Biochemist: The target is the molybdopterin synthase sulfur carrier subunit from Burkholderiaceae: MQVTLKLFASLASYLPSNKKNSIEADIELADGSTIGDVISLYKIPSKSAHLVMVNGVYIKPEECDQYALKSNDALAICPPVAGG

The starting design is a 93-residue minibinder: MSLLEVIQKRIKRLGLNVSLEKLEKLYEKKSEDGFAFNQEKDGKYFRVMIYLNEEDGSPDTVIVEINPKKPNPEDPDGMPRPEKSKVIFDPNQ

Folding the sequences together gives this model.
């Protein structure tokens, strides 16, 4: 199945070379792959996966290992940012 | 109008308040990934995060998190888990 992976800021360095633009790539996954599987597959540090969204909907961290992605889902991962 | 001015106006549409000067100071001190600030409004705790374009370091996507408790840098956990989040600016529109 195919999913669009969107990685913000410094996380964009984890995108495969066939990316569509600076922050998005279409990726091929085994059927039944979870958000946690994608994070592991692309070696995204777990501390860097601060905010995770599927199709613009926030996914709680405790749900990521069990959240099965569907074909044509858009998975977005945002790193933590510092500030006052 | 600058990207920071556009971002400021989008933040104000949510009823939050930030000066352009503050955004400029935060941008000057930004980390590699971006910058953020917190604001309490109507008993809710908002964290406004401005991510950077990886290619040129300019301001990019802005996300607002709504938090169940006040973010506290002195807290060992640092950042509360958000209850909700919302994209309020995306240069790709």
């Amino acid at each position: 199945m195919q999913v669009t992976l969107k990685l913000f800021a410094s996380l964009a360095s984890y995108l495969p070379s066939n990316k569509k633009n600076s922050i998005e790539a279409d990726i091929e996954l085994a059927d039944g792959s979870t958000i946690g599987d994608v994070i592991s597959l692309y070696k995204i540090p777990s501390k860097s996966a601060h905010l995770v969204m599927v199709n613009g909907v926030y996914i709680k961290p405790e749900e990521c290992d069990q959240y099965a992605l569907k074909s044509n889902d858009a998975l977005a991962i945002c790193p933590p940012v510092a500030g006052g | 109008m600058s990207l920071l001015e556009v971002i400021q106006k989008r933040i104000k549409r949510l009823g939050l308040n930030v000066s352009l000067e503050k955004l400029e100071k935060l941008y000057e001190k930004k980390s590699e990934d971006g910058f953020a600030f917190n604001q309490e409004k109507d008993g809710k705790y908002f964290r406004v995060m401005i991510y950077l374009n990886e290619e040129d370091g300019s301001p990019d996507t802005v996300i607002v998190e709504i938090n169940p408790k006040k973010p506290n840098p002195e807290d060992p956990d640092g950042m509360p888990r958000p209850e909700k989040s919302k994209v309020i600016f995306d240069p790709n529109q």

Where do they meet?

Structural biologist: Binder strands cover the target's Phe8, His50, Leu51 and C-terminal tail, where binder Arg47, Met49 and Tyr51 gather around target Val81. Binder loops reach target Ser10 and Tyr58. All structures and binding effects here are computed, and confirming them would take experiments.

Biochemist: What is the expected outcome of the binder swap L52V?

Structural biologist: Probably unchanged binding. Leucine and valine at this second-strand position both just graze target Ala9, so there seems little to gain or lose. The starting design remains the incumbent, our best so far.

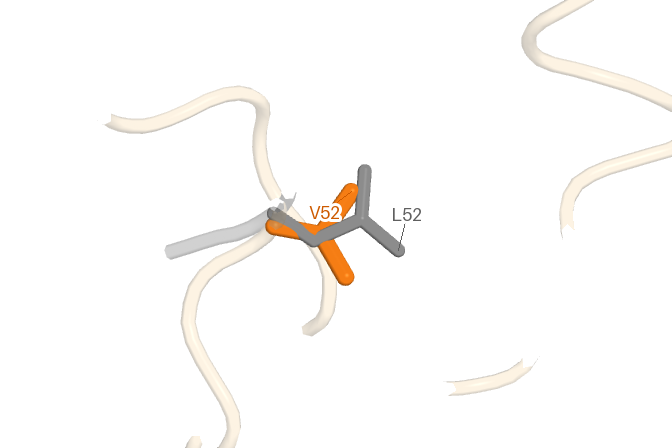
L52V has no target residue near enough to draw; close-ups show old side chains gray, new ones orange and any target residues blue. Only one of the repeated predictions is pictured each time, with dashes for its possible hydrogen bonds; only those that persist from model to model count as bonds in the text.

Biochemist: Does N38H hurt binding?

Structural biologist: No, predicted binding is essentially unchanged. On the first strand, asparagine brushes target Gly84, while histidine hydrogen-bonds to its backbone. A bond to a potentially mobile chain end may be worth little. The swap is dropped.

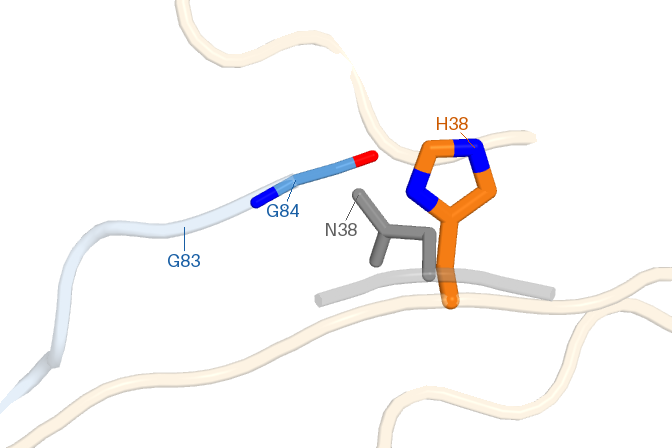
N38H beside target Gly83 and Gly84.

Biochemist: Briefly, what should F37Y with M79Y do?

Structural biologist: They are expected to enhance binding. Neither old residue holds a steady contact. Binder Tyr37 only skims target Gly84, but loop residue Tyr79 rests against target Pro80 and Ala82. A ring against proline is plausibly useful, though neither swap is tested alone. Both enter the incumbent.

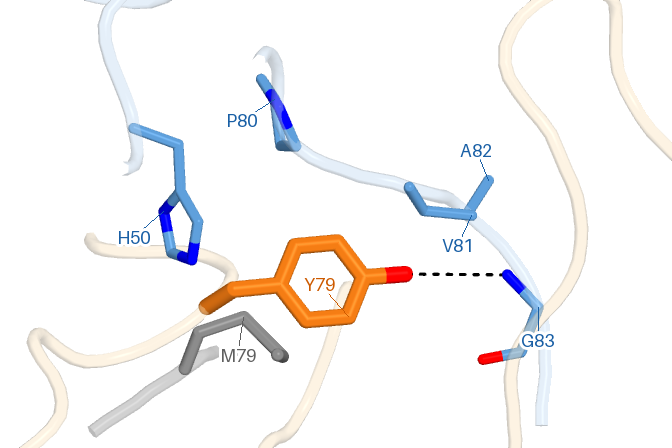
M79Y with target His50 and Pro80 through Gly83.

Biochemist: What outcome is expected from S85V?

Structural biologist: Probably unchanged binding, so serine stays. On the fourth strand it meets target Tyr58, and valine adds target Leu51. Binder Pro82 meanwhile loses that leucine, perhaps cancelling the gain.

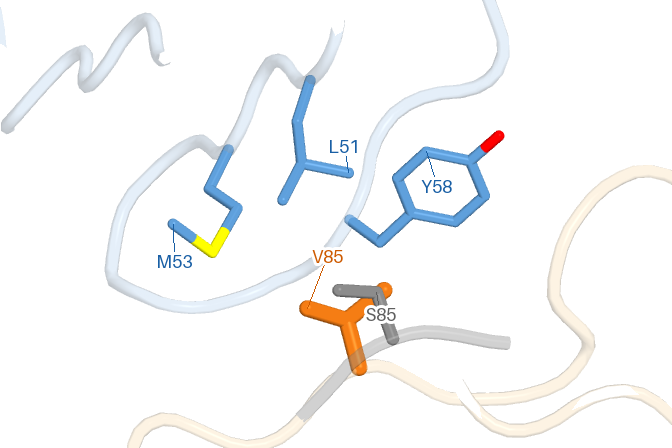
S85V near target Leu51, Met53 and Tyr58.

Biochemist: Do E32T and E65L together hurt?

Structural biologist: No, modelled binding is about the same, though the pose shifts. Binder Thr32 gives up a faint touch on target Ser10. On the third strand, Leu65 keeps contact with target Leu51 but cannot make glutamate's hydrogen bond to target His50. Neither is kept.

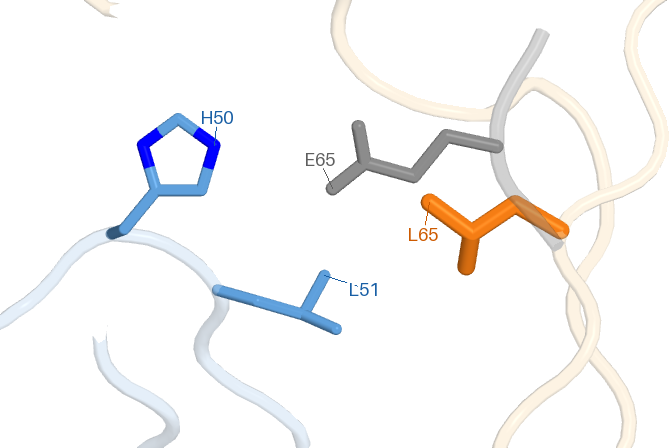
E65L beside target His50 and Leu51.

Biochemist: In short, what is the expected effect of D33F?

Structural biologist: It is expected to diminish binding. This loop aspartate lies against target Ala9 and Pro79 and hydrogen-bonds to the side chain and backbone of target Ser10. Phenylalanine cannot make those bonds, a likely cause, but the variant's placement is too uncertain to describe.

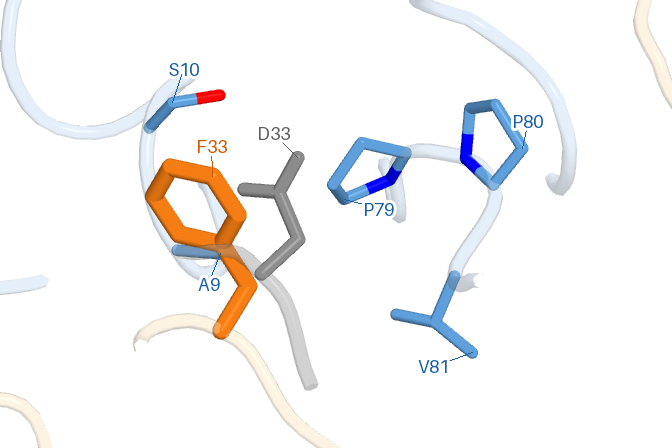
D33F among target Ala9, Ser10 and Pro79 through Val81.

Biochemist: What is the likely outcome of E65G?

Structural biologist: Probably unchanged binding. Glycine loses the bond to target His50 and the packing against it and target Leu51, suggesting that the glutamate is dispensable in this incumbent, which stands.

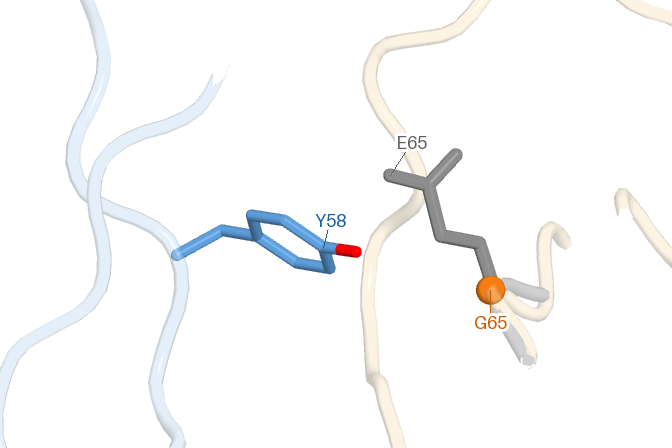
E65G near target Tyr58, with the old binder laid onto the new pose.

Biochemist: Does G34Y with I63M hurt?

Structural biologist: Yes, predicted binding falls sharply. Binder Gly34 sits just within reach of target Val81 and Ala82, and binder Ile63 leans on target Leu51. Tyrosine might crowd the tail, or flexible methionine fit less well, but no reliable arrangement emerges and the blame cannot be divided.

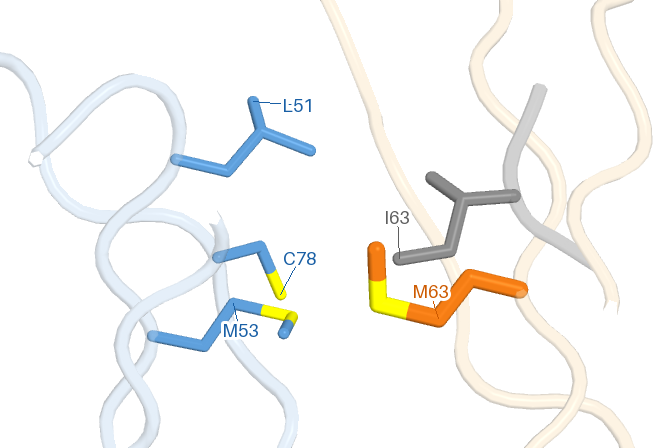
I63M with target Leu51, Met53 and Cys78.

Biochemist: What is the short answer on F35D?

Structural biologist: It is expected to diminish binding. Both residues only graze target Val81 and Ala82, with aspartate also brushing Gly83, so their contacts explain little. Aspartate may support the binder's first strand less well.

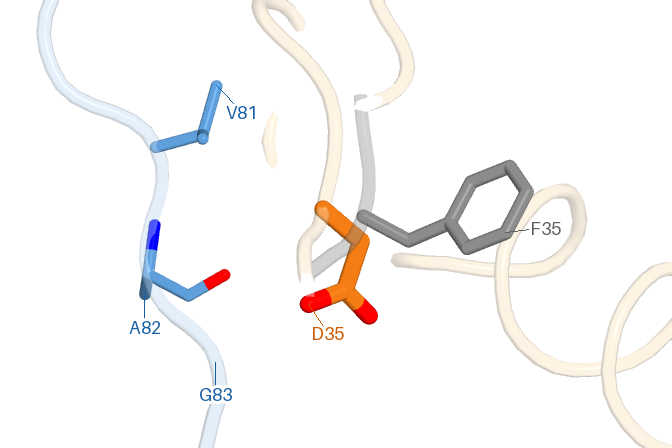
F35D alongside target Val81, Ala82 and Gly83.

Biochemist: What is the expected outcome of S85A?

Structural biologist: Probably much improved binding, and it joins the incumbent. Alanine keeps serine's contact with target Tyr58 and adds Leu51, while binder Ile63 gains target Met53. Valine reaches the same target pair without benefit, so I infer that this spot suits something both nonpolar and small.

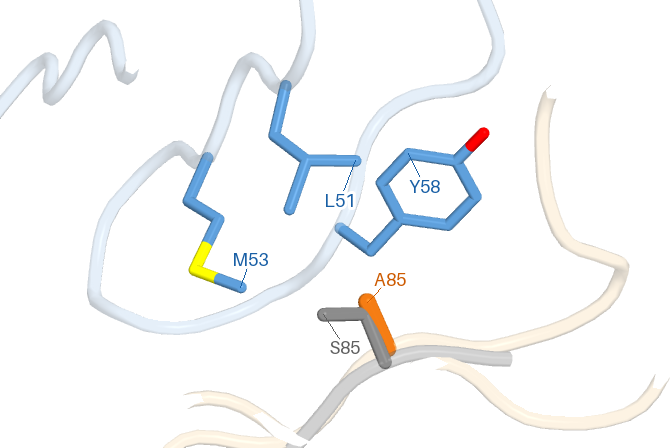
S85A near target Leu51, Met53 and Tyr58.

Biochemist: Does D33Y hurt?

Structural biologist: Yes, it is predicted to hurt binding. Tyrosine lies against target Ala9 and Ser10 but loses aspartate's hydrogen bonds and its contact with target Pro79. As with phenylalanine, bulk seems a poor substitute for a compact hydrogen-bond acceptor.

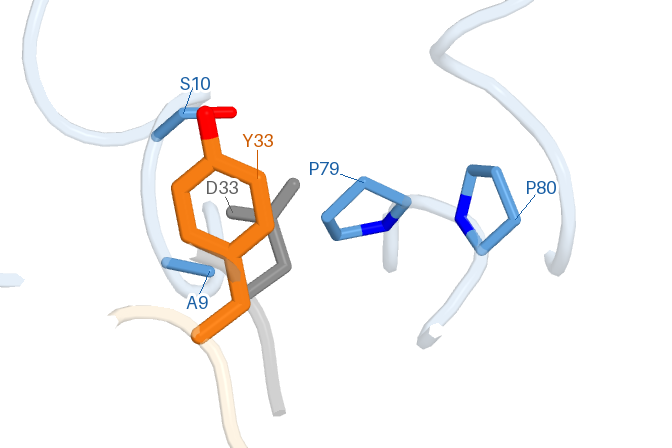
D33Y with target Ala9, Ser10, Pro79 and Pro80.

Biochemist: Briefly, what should P82G do?

Structural biologist: It is expected to diminish binding greatly. The loop proline nestles against target Leu51 and Tyr58, with a backbone hydrogen bond to the latter. Glycine hardly reaches that tyrosine, and probably loosens the loop too.

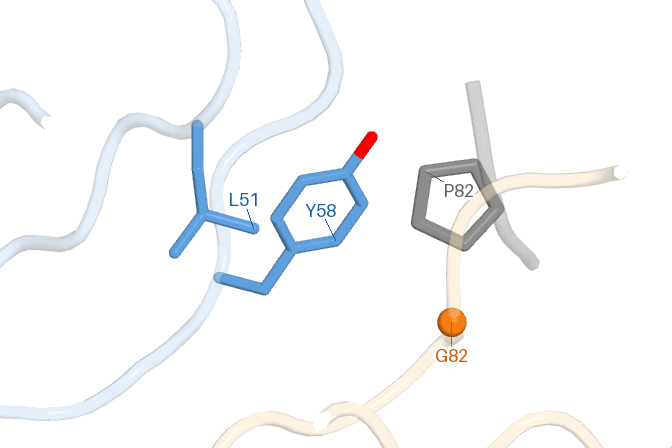
P82G beside target Leu51 and Tyr58.

Biochemist: What outcome is expected from E54Y?

Structural biologist: Probably unchanged binding. The loop glutamate skims target Ala9 and Ala12, whereas tyrosine settles against both and target Ser10. The extra contact brings no evident benefit, so the incumbent stays.

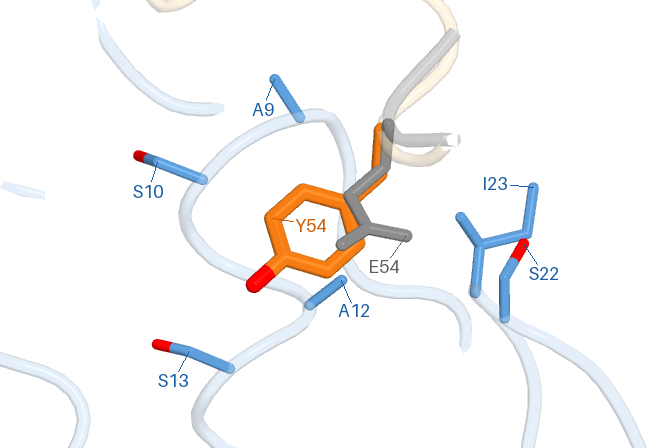
E54Y with target Ala9, Ser10, Ala12, Ser13, Ser22 and Ile23.

Biochemist: Does E55Q with P82Y hurt?

Structural biologist: Yes, badly, by prediction. Binder Gln55 preserves the contact with target Ser22. Binder Tyr82 meets target His50 and Leu51 but abandons Tyr58. Given the glycine variant, I suspect the missing proline, though this pair cannot prove it.

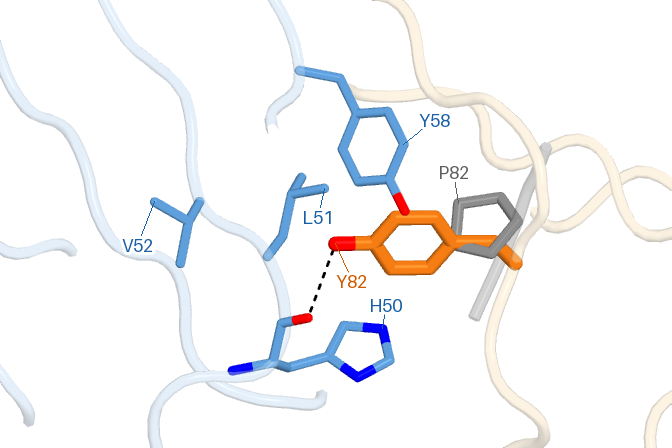
P82Y among target His50, Leu51, Val52 and Tyr58.

Biochemist: In short, what about R47L with L52V?

Structural biologist: They are expected to diminish binding greatly. Binder Arg47 hydrogen-bonds to the backbone of target Val81 and Gly83; leucine holds no lasting contact, and the pose shifts. Binder position 52 still grazes target Ala9. Since L52V alone is neutral in the starting design, losing arginine is the likelier cause.

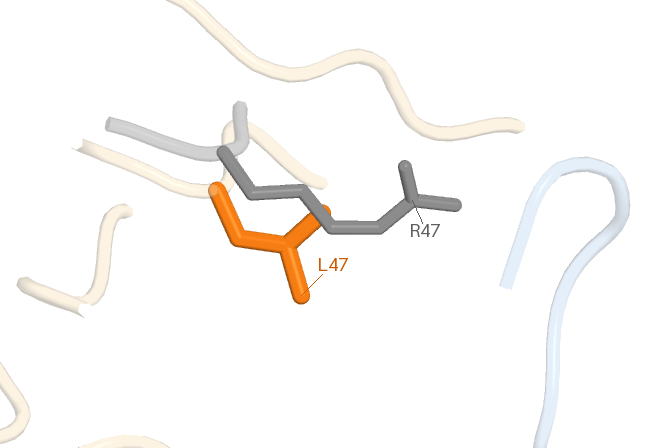
R47L, with the old binder laid onto the new pose and no target residue near enough to draw.

Biochemist: What is the expected outcome of E65D?

Structural biologist: Probably much diminished binding. The shorter acid loses the bond to target His50, and binder Ile63 loses target Met53. Glycine sheds that bond harmlessly in an earlier incumbent, so the bond alone is an inadequate explanation. Perhaps aspartate strands a charge without a partner, or the Ala85 incumbent is less tolerant.

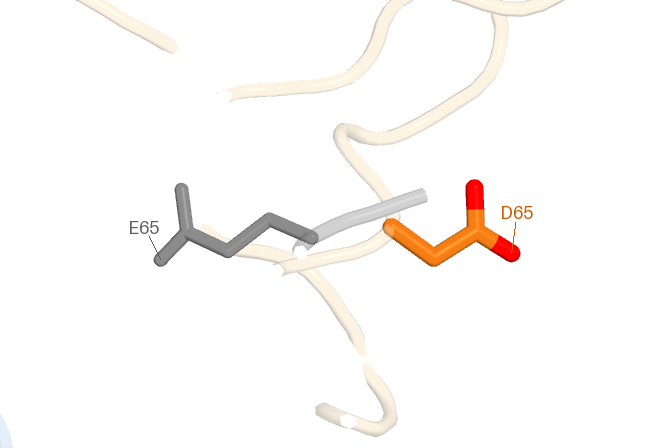
E65D, with the old binder overlaid on the new pose and no target residue within drawing range.

Biochemist: Do M49E and P82I hurt?

Structural biologist: Yes, computed binding is far weaker. Binder Glu49 retains target Val81 and bonds to His50. Binder Ile82 keeps proline's contacts with target Tyr58 but trades Leu51 for His50. Charge beside a hydrophobic valine could be costly, as could lost loop rigidity; the variant cannot separate them.

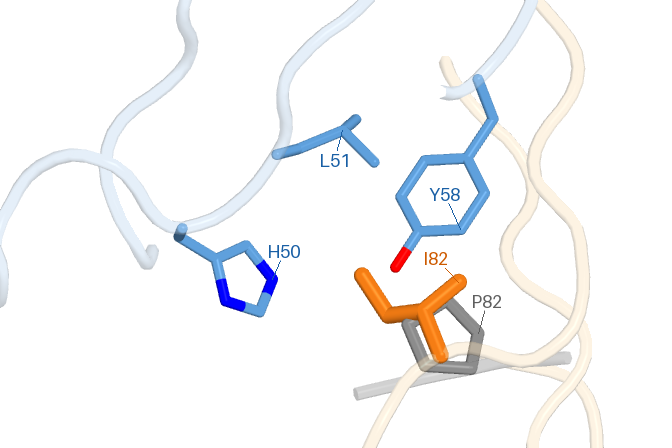
P82I beside target His50, Leu51 and Tyr58.

Biochemist: What is the short answer on E65M with D77S?

Structural biologist: They are expected to diminish binding greatly. Both old acids hydrogen-bond to target His50, and the binder's loop residue Asp77 also touches target Lys47 and Pro80. Neither replacement engages the target steadily. This patch may need an acidic partner, but neither swap is isolated.

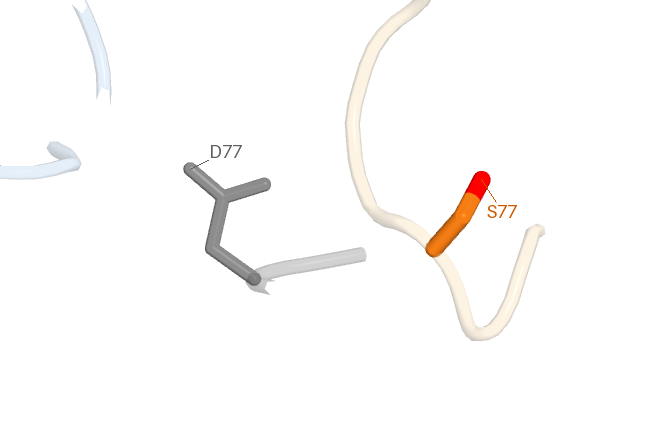
D77S, with the old binder superposed on the new pose and no target residue close enough to show.

Biochemist: What outcome is expected from R81I?

Structural biologist: Probably improved binding, so it is kept. In this loop, isoleucine retains target Pro61 while giving up arginine's packing and hydrogen bonds with target His50. Binder Asp77 exchanges its bond to that histidine for a salt bridge with target Lys47, binder Tyr79 bonds to the backbone of target Val81, and binder Pro82 gains the histidine. The benefit may come from this rearrangement.

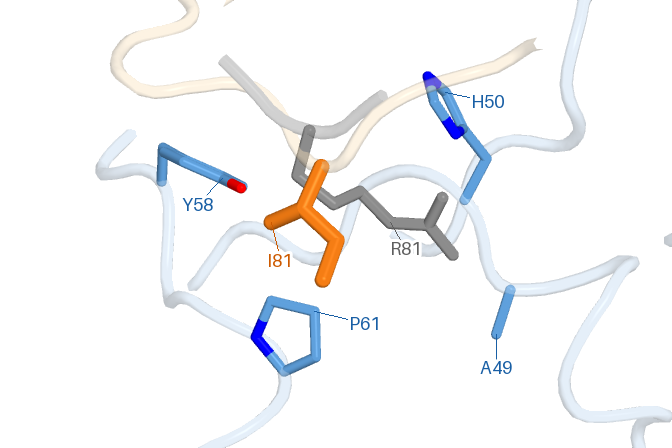
R81I with target Ala49, His50, Tyr58 and Pro61.

Biochemist: Which design is best overall?

Structural biologist: The one carrying F37Y, M79Y, R81I and S85A. It is predicted to bind far better than the start, with a confidently modelled interface. Its sequence is: MSLLEVIQKRIKRLGLNVSLEKLEKLYEKKSEDGFAYNQEKDGKYFRVMIYLNEEDGSPDTVIVEINPKKPNPEDPDGYPIPEKAKVIFDPNQ

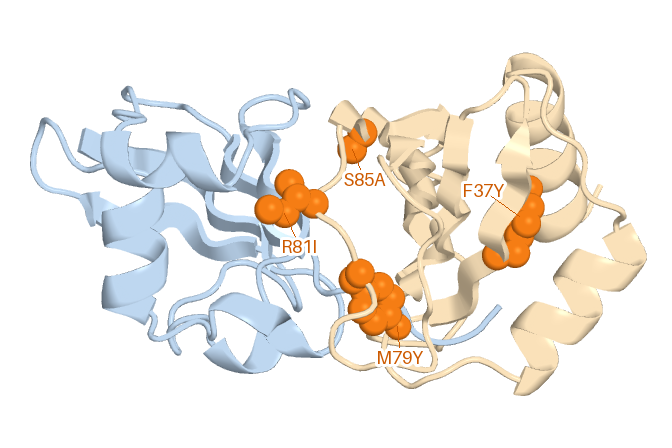
The whole final complex, with the target pale blue, the binder pale orange and side chains that differ from the start as orange spheres.

Biochemist: So what does this target want from a binder?

Structural biologist: The predictions favor polar anchors around a hydrophobic center. The anchors appear to be binder Asp33, a compact acceptor for target Ser10, and binder Arg47, a long donor for the backbone of the target's tail. Binder Met49, Tyr51, Thr61 and Ile63 cover target Phe8, Leu51, Met53 and Val81, though none is tested singly.

Against target Leu51 and Tyr58, they favor rigid proline at binder position 82 and small, nonpolar alanine at 85. They also prefer binder Ile81 to arginine beside target Pro61, and binder Tyr79 along the tail, whose benefit is seen only together with Tyr37. Binder Asp77 supplies an acid for target Lys47.

They disfavor aromatics at binder position 33, aspartate at 35 or 65, and replacing Pro82. Paired swaps also counsel caution over bulk at 34, methionine at 63, charge at 49 and removing Arg47 or Asp77. Added contacts at binder positions 38 and 54 bring no predicted gain.